Side-chain changes in a nanobody against Csx3

The surface covered by this nanobody, on the bacterial CRISPR-associated protein Csx3, took in helices, a strand near the N-terminus and a little loop. All structures here were computed, and the effect of each change was inferred from how a model rated the predicted interface, with nothing measured.

Target: MQNKIEIDLSNIFKTISCTNAKLSDLDQYIDMVLEQAGEGNEITLTGAAPIWLYLKIAHALHGKAKRLLYSAPGQGISDFEVFNHDPN

Starting nanobody: QVQLQESGGGLVQAGGSLRLSCAASGNLFRPLWNGWYRQAPGKERELVASITSSGKLNYADSVKGRFTISRDNAKNTVYLQMNSLKPEDTAVYYCAALILFPNKSKKRYKISSNYWGQGTQVTVSS

Predicted complex (target, then binder):
Amino acid sequence: MQNKIEIDLSNIFKTISCTNAKLSDLDQYIDMVLEQAGEGNEITLTGAAPIWLYLKIAHALHGKAKRLLYSAPGQGISDFEVFNHDPN
Amino acid sequence: QVQLQESGGGLVQAGGSLRLSCAASGNLFRPLWNGWYRQAPGKERELVASITSSGKLNYADSVKGRFTISRDNAKNTVYLQMNSLKPEDTAVYYCAALILFPNKSKKRYKISSNYWGQGTQVTVSS
Repeated sequence: MQNKIEIDLSNIFKTISCTNAKLSDLDQYIDMVLEQAGEGNEITLTGAAPIWLYLKIAHALHGKAKRLLYSAPGQGISDFEVFNHDPN
Repeated sequence: QVQLQESGGGLVQAGGSLRLSCAASGNLFRPLWNGWYRQAPGKERELVASITSSGKLNYADSVKGRFTISRDNAKNTVYLQMNSLKPEDTAVYYCAALILFPNKSKKRYKISSNYWGQGTQVTVSS
């Protein structure tokens, strides 16, 4: 059974950097996301975070997650699929 | 439901050593990350050292080579060995943890939560 994990990127960078996301802390953000995401799972990214962080995290998850989505909370928009390595 | 308790702080002369401990208690499902922060008077809190569940380490440049983070999974305890202490290391030290739990309100989902200890004072005299 595939797990579904929601990762709030604002929680990630505020945990490590306290206030604002810093590019110098990126490797730590990636490590924390990868520890949550595991392998072969469905991952939904959400949260108020810089575009550069979303791009870097999505790239890091490409070889780990089976399916990646973006959820824009409070927008009334369906989750957006970023990639799916299992199109079934 | 998770509580973190720091110990090992105190007063030490410059060049000395201290070992901080952070004991976790409560319902630990899946620990993901542990960190030590410090906050000196009038300054922002900063991350000093961290360790992931897979054992990957990170240190602030100001403490590299002097501080070592480690974890004893059997005791649910994280340590910070602080050697060659300097007056600028004077601060309240806090431990923190990120722990993944099953989401009780949304089946098949998992979500993480942060936990903080109360802090322990480290004072380094010249």

Numbering runs sequentially along each chain, with no antibody scheme. In the starting model, the binder's CDR1 lay against target T15, M32 and Q36, CDR2 met Q28, D31 and E35, and CDR3 reached the strand at N3 and K4. Each variant was built on and compared with the reference, meaning the best design up to that point.

1. With N58Q in CDR2, predicted affinity for the target decreased. The longer amide still rested against target Q28, as asparagine had. Elsewhere, binder W33 picked up target I16 and binder K110 lost its hydrogen bond to target N3, so the local contact alone did not explain the result.

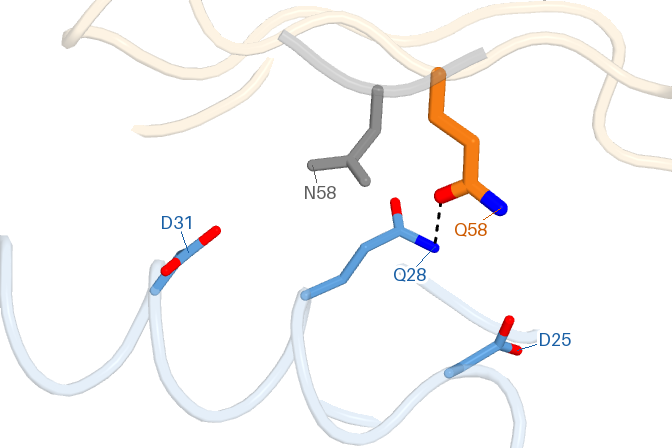
N58Q beside target D25, Q28 and D31, with the old side chain in gray, the new one in orange and target residues in blue. Only one of the repeated predictions is pictured each time, with dashes for its possible hydrogen bonds; the discussion ignores those that don't recur across predictions.

2. The N58D variant was thought to leave the binder less able to bind. Aspartate replaced the packing against target Q28 with a hydrogen bond, but it also brought negative charge near target D31, which may have cost more than the bond returned.

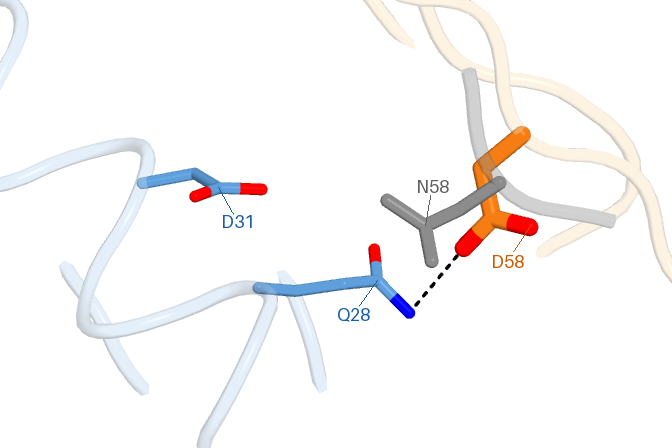
N58D with target Q28 and D31.

3. W33V was tried in CDR1, and binding dropped sharply, per the model. Tryptophan had lain against target T15 and M32, and with valine the binder could no longer be placed reliably. A small branched side chain probably could not fill the space between those residues.

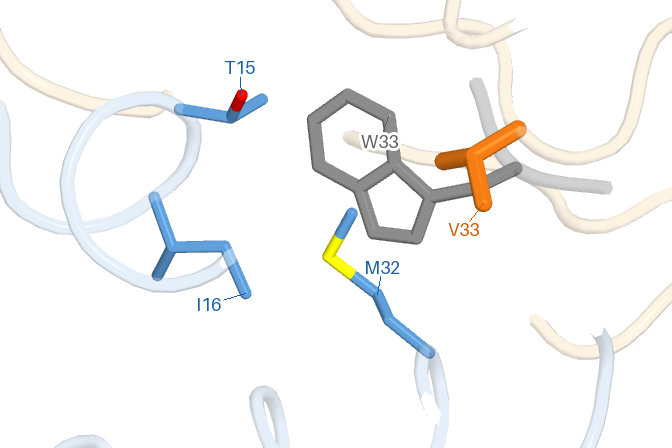
W33V with target T15, I16 and M32.

4. Following N58E, computed affinity decreased. Glutamate kept no consistent hold on the target, and binder N114 lost its hydrogen bond to target T15. Charge could not account for all three substitutions at 58, since neutral glutamine also did worse. Asparagine may have suited the site by being both short and uncharged.

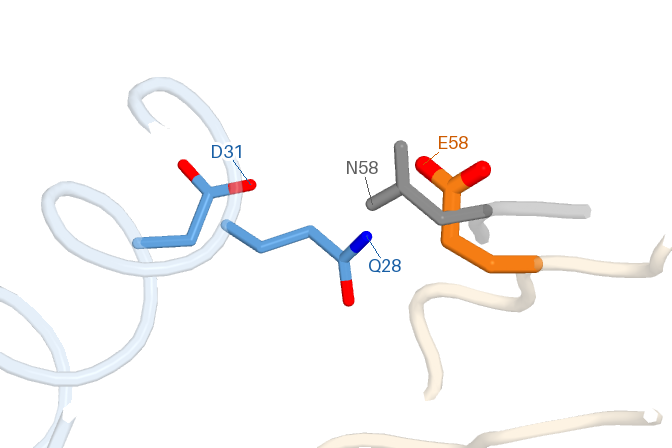
N58E with target Q28 and D31.

5. The S54T variant, in CDR2, was predicted to be about as able to bind as the reference, which stayed unchanged. Threonine preserved the hydroxyl and the hydrogen bond to target E35, although binder T52 lost contact with that glutamate. The extra methyl seemed to be tolerated without adding anything.

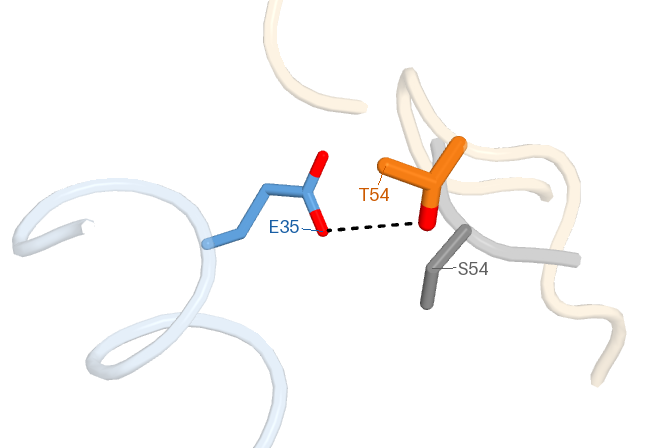
S54T with target E35.

6. S112H was tried in CDR3, and modelled binding fell. Serine had hydrogen-bonded to target Q36, whereas histidine found no lasting partner. The loop's pairing also changed: binder Y109 took over the backbone bond to target K4 from K110, and binder R108 formed salt bridges with target E6 and D79. Those new charge pairs apparently did not make up for the losses.

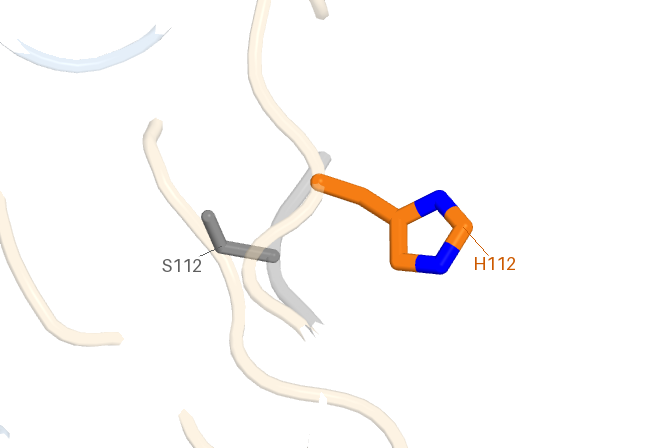
S112H, with the old binder laid onto the new pose and no target residue near enough to draw.

7. Predicted affinity was roughly maintained after L100K in CDR3, and the change was not kept. Leucine had only grazed target Q36, and lysine made no persistent contact. The pose shifted, with binder Y109 again replacing K110 opposite target K4 and binder R108 pairing with target E6. Since a similar rearrangement had accompanied the drop with S112H, it was probably not harmful in itself.

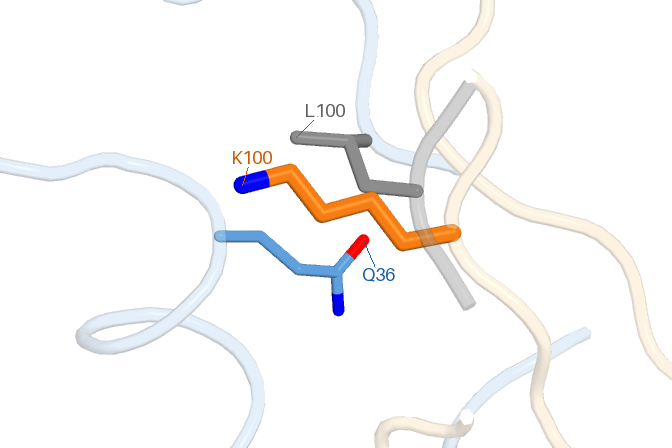
L100K with target Q36.

8. The variant combining R30S in CDR1 with L98A in CDR3 was expected to bind less well. Arginine's light touch on target E35 and Q36 disappeared, and alanine hardly reached target M32, which leucine had covered. Binder K110 also lost its bond to target N3. Thinner hydrophobic packing around the methionine was a plausible cause, but neither change was tested alone.

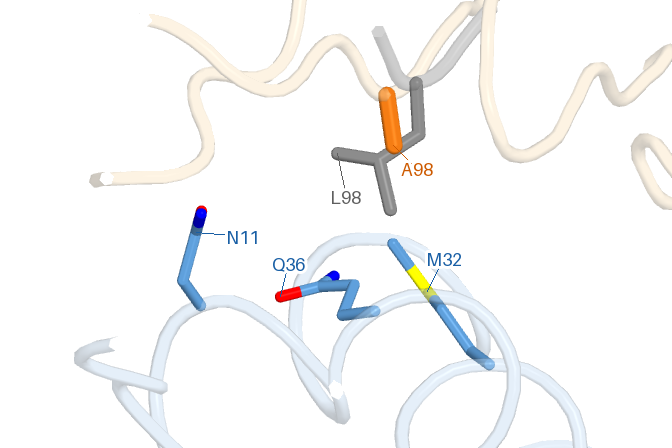
L98A with target N11, M32 and Q36.

9. S50I in CDR2 and Y109F in CDR3 were tried together, and binding dropped in the model. Position 50 traded a faint contact with target Q28 for an equally faint one with I16. F109 made backbone hydrogen bonds to target K4 and E6, where tyrosine had leaned on K4. The pose moved, and binder R108 gained a salt bridge to target E6 while binder K56 lost its own to D31. Gains at the strand may have been outweighed by losses at the helix.

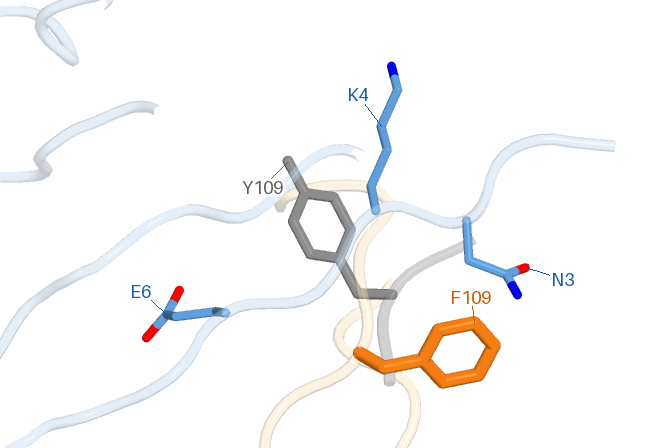
Y109F with target N3, K4 and E6.

10. With W33T, predicted affinity decreased greatly. As with valine, the model found no convincing placement for the binder. Threonine is similar in shape but more polar, so the shared result pointed to the loss of the large ring against target T15 and M32.

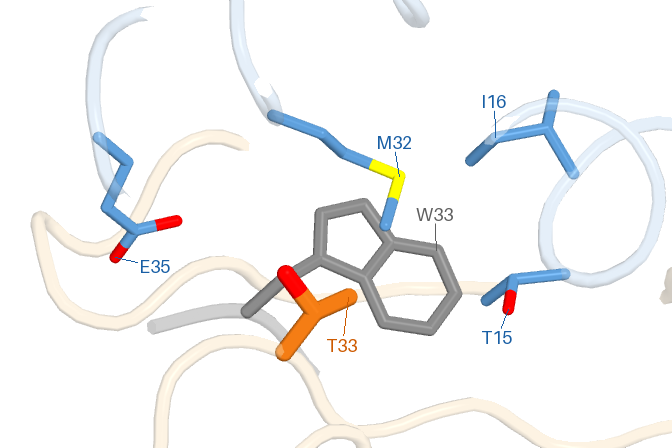
W33T with target T15, I16, M32 and E35.

11. The S54F variant was thought to be less able to bind. Phenylalanine lay against target E35 but could not donate serine's hydrogen bond, and a new contact between binder Y109 and target I5 did not compensate. Taken with S54T, this suggested that the carboxylate preferred a hydroxyl at 54.

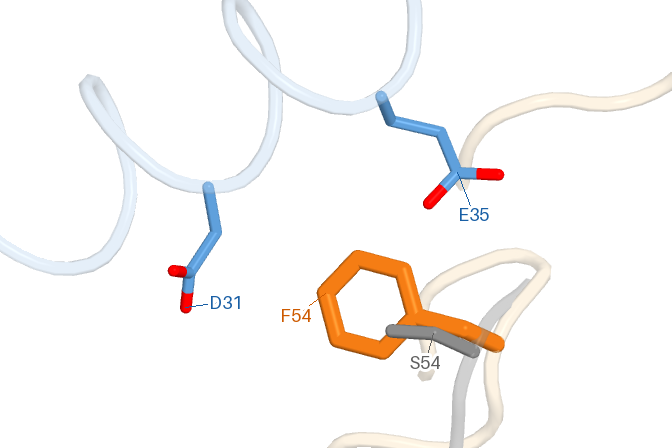
S54F with target D31 and E35.

12. N114L was tried in CDR3; binding rose, per the model, and this became the reference. Asparagine had hydrogen-bonded to target N11 and T15, while leucine simply nestled against T15. Binder W33 also gained contact with target I16, and binder K110 with N3. Exposed hydrogen bonds compete with water and can be worth little, so nonpolar contact with the threonine may have been the better trade.

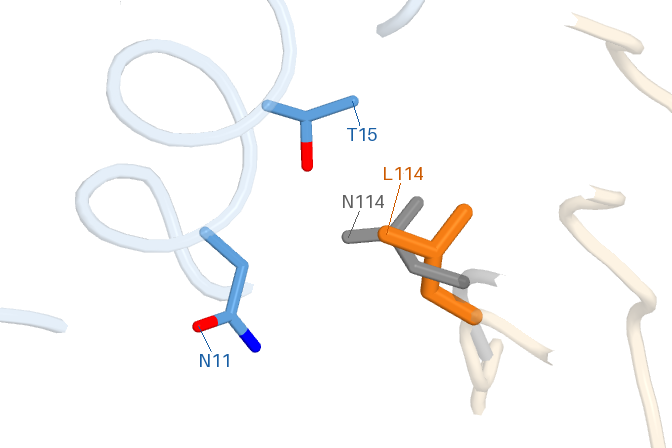
N114L with target N11 and T15.

13. Following T52Y in CDR2, computed affinity increased, and the change was carried forward. Threonine had reached only target E35. Tyrosine stretched along the helix over D31, M32 and E35 and hydrogen-bonded to the backbone of Q28. That broad, anchored contact probably outweighed the loss of binder S53's backbone bond to E35 and of the contacts just gained by W33 and K110.

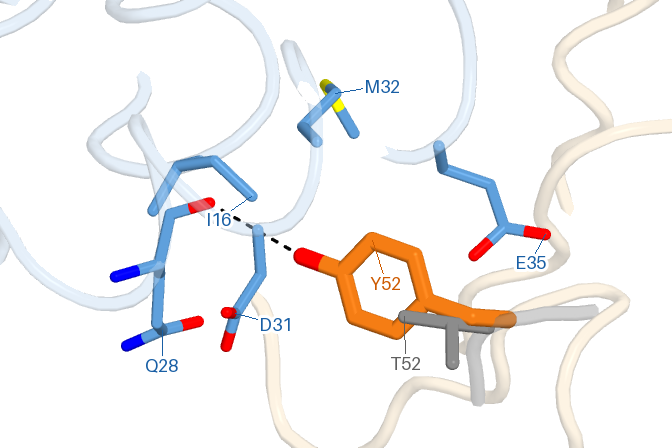
T52Y with target I16, Q28, D31, M32 and E35.

14. The variant with both W33F and K110I was predicted to be better able to bind, and it became the reference. Phenylalanine kept tryptophan's contacts with target T15 and M32. In CDR3, isoleucine gave up lysine's hydrogen bond to target N3 and packed against N3 and I5, retaining the backbone bonds to K4 and E6. Its beta-branched side chain suits strand pairing, and it removed a positive charge near target K4. Binder L100 also settled against target Q36. The credit could not be divided between the two changes.

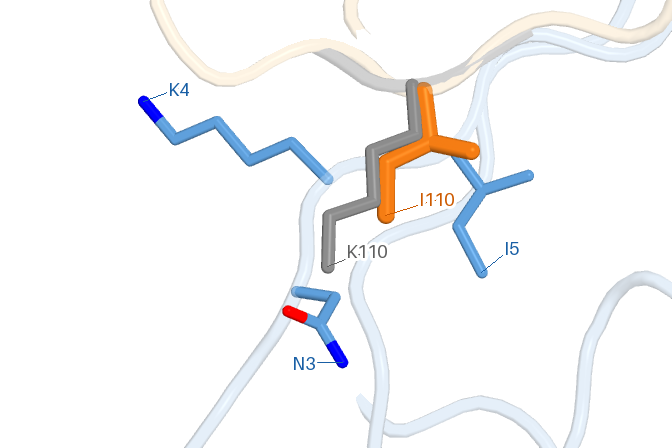
K110I with target N3, K4 and I5.

15. L32R in CDR1 was tried with R108Y in CDR3, and modelled binding dropped. Leucine's packing against target E35 and Q36 gave way to a hydrogen bond from arginine to the E35 backbone. Tyrosine removed the like-charge pairing of R108 with target K4 but scarcely met that lysine. Binder Y52 also lost a hydrogen bond, which in this reference went to the backbone of target M32. Relieving the repulsion was seemingly not enough, though either change could have been responsible.

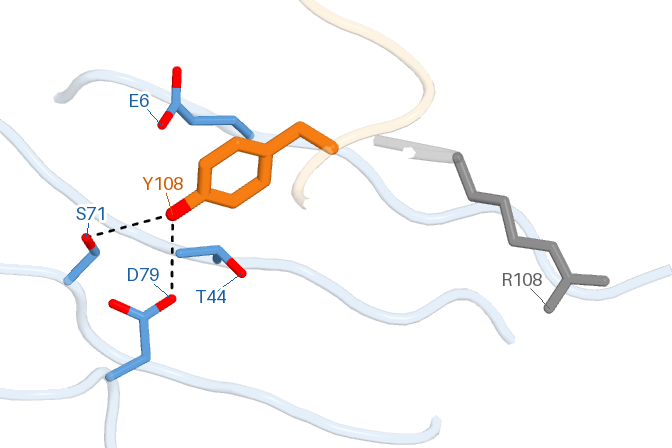
R108Y with target E6, T44, S71 and D79, the old binder laid onto the new pose.

16. With F33M and, in CDR3, I111H, predicted affinity decreased. Methionine only brushed target T15 and M32, where the ring had sat firmly. Isoleucine had lightly touched target E6 and Q36, and histidine kept only the E6 contact. Binder Y52 again lost its bond to the M32 backbone. The result fitted a preference for an aromatic ring at 33, although I111H may have contributed.

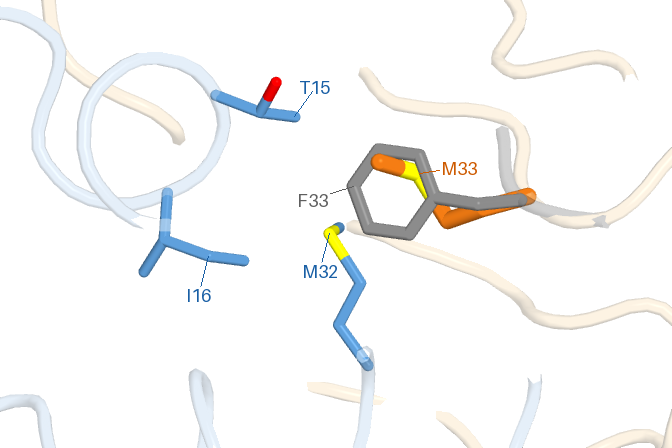
F33M with target T15, I16 and M32.

The best design overall was variant 14, carrying W33F, T52Y, K110I and N114L. It was predicted to bind far better than the starting nanobody, with a confidently modelled interface.

Final nanobody: QVQLQESGGGLVQAGGSLRLSCAASGNLFRPLFNGWYRQAPGKERELVASIYSSGKLNYADSVKGRFTISRDNAKNTVYLQMNSLKPEDTAVYYCAALILFPNKSKKRYIISSLYWGQGTQVTVSS

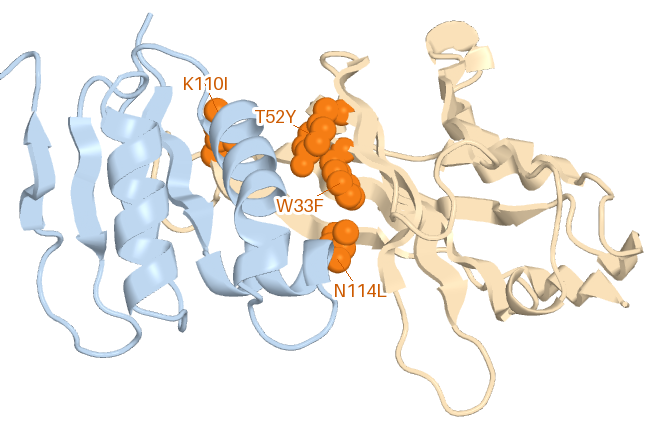
The final complex, with the target in pale blue, the binder in pale orange and side chains that differ from the start as orange spheres.

The predictions favored a binder that covered target T15 and M32 with an aromatic ring at 33, supported by L98. Along the helix, they favored a tyrosine at 52 that both packed and hydrogen-bonded to the backbone, and a small hydroxyl side chain at 54 for target E35. The best model also kept K56 paired with target D31, L32 and L100 against Q36, and framework Y37, R45 and L47 on T15, C18 and I16. At the strand, it used backbone bonds to K4 and E6 from an isoleucine at 110, a change only tested alongside W33F. Leucine was favored over asparagine at 114, although its contact with T15 was not evident in the final model. The changes to avoid, by these predictions, were small branched residues at 33 above all, then acids or glutamine at 58, phenylalanine at 54 and histidine at 112.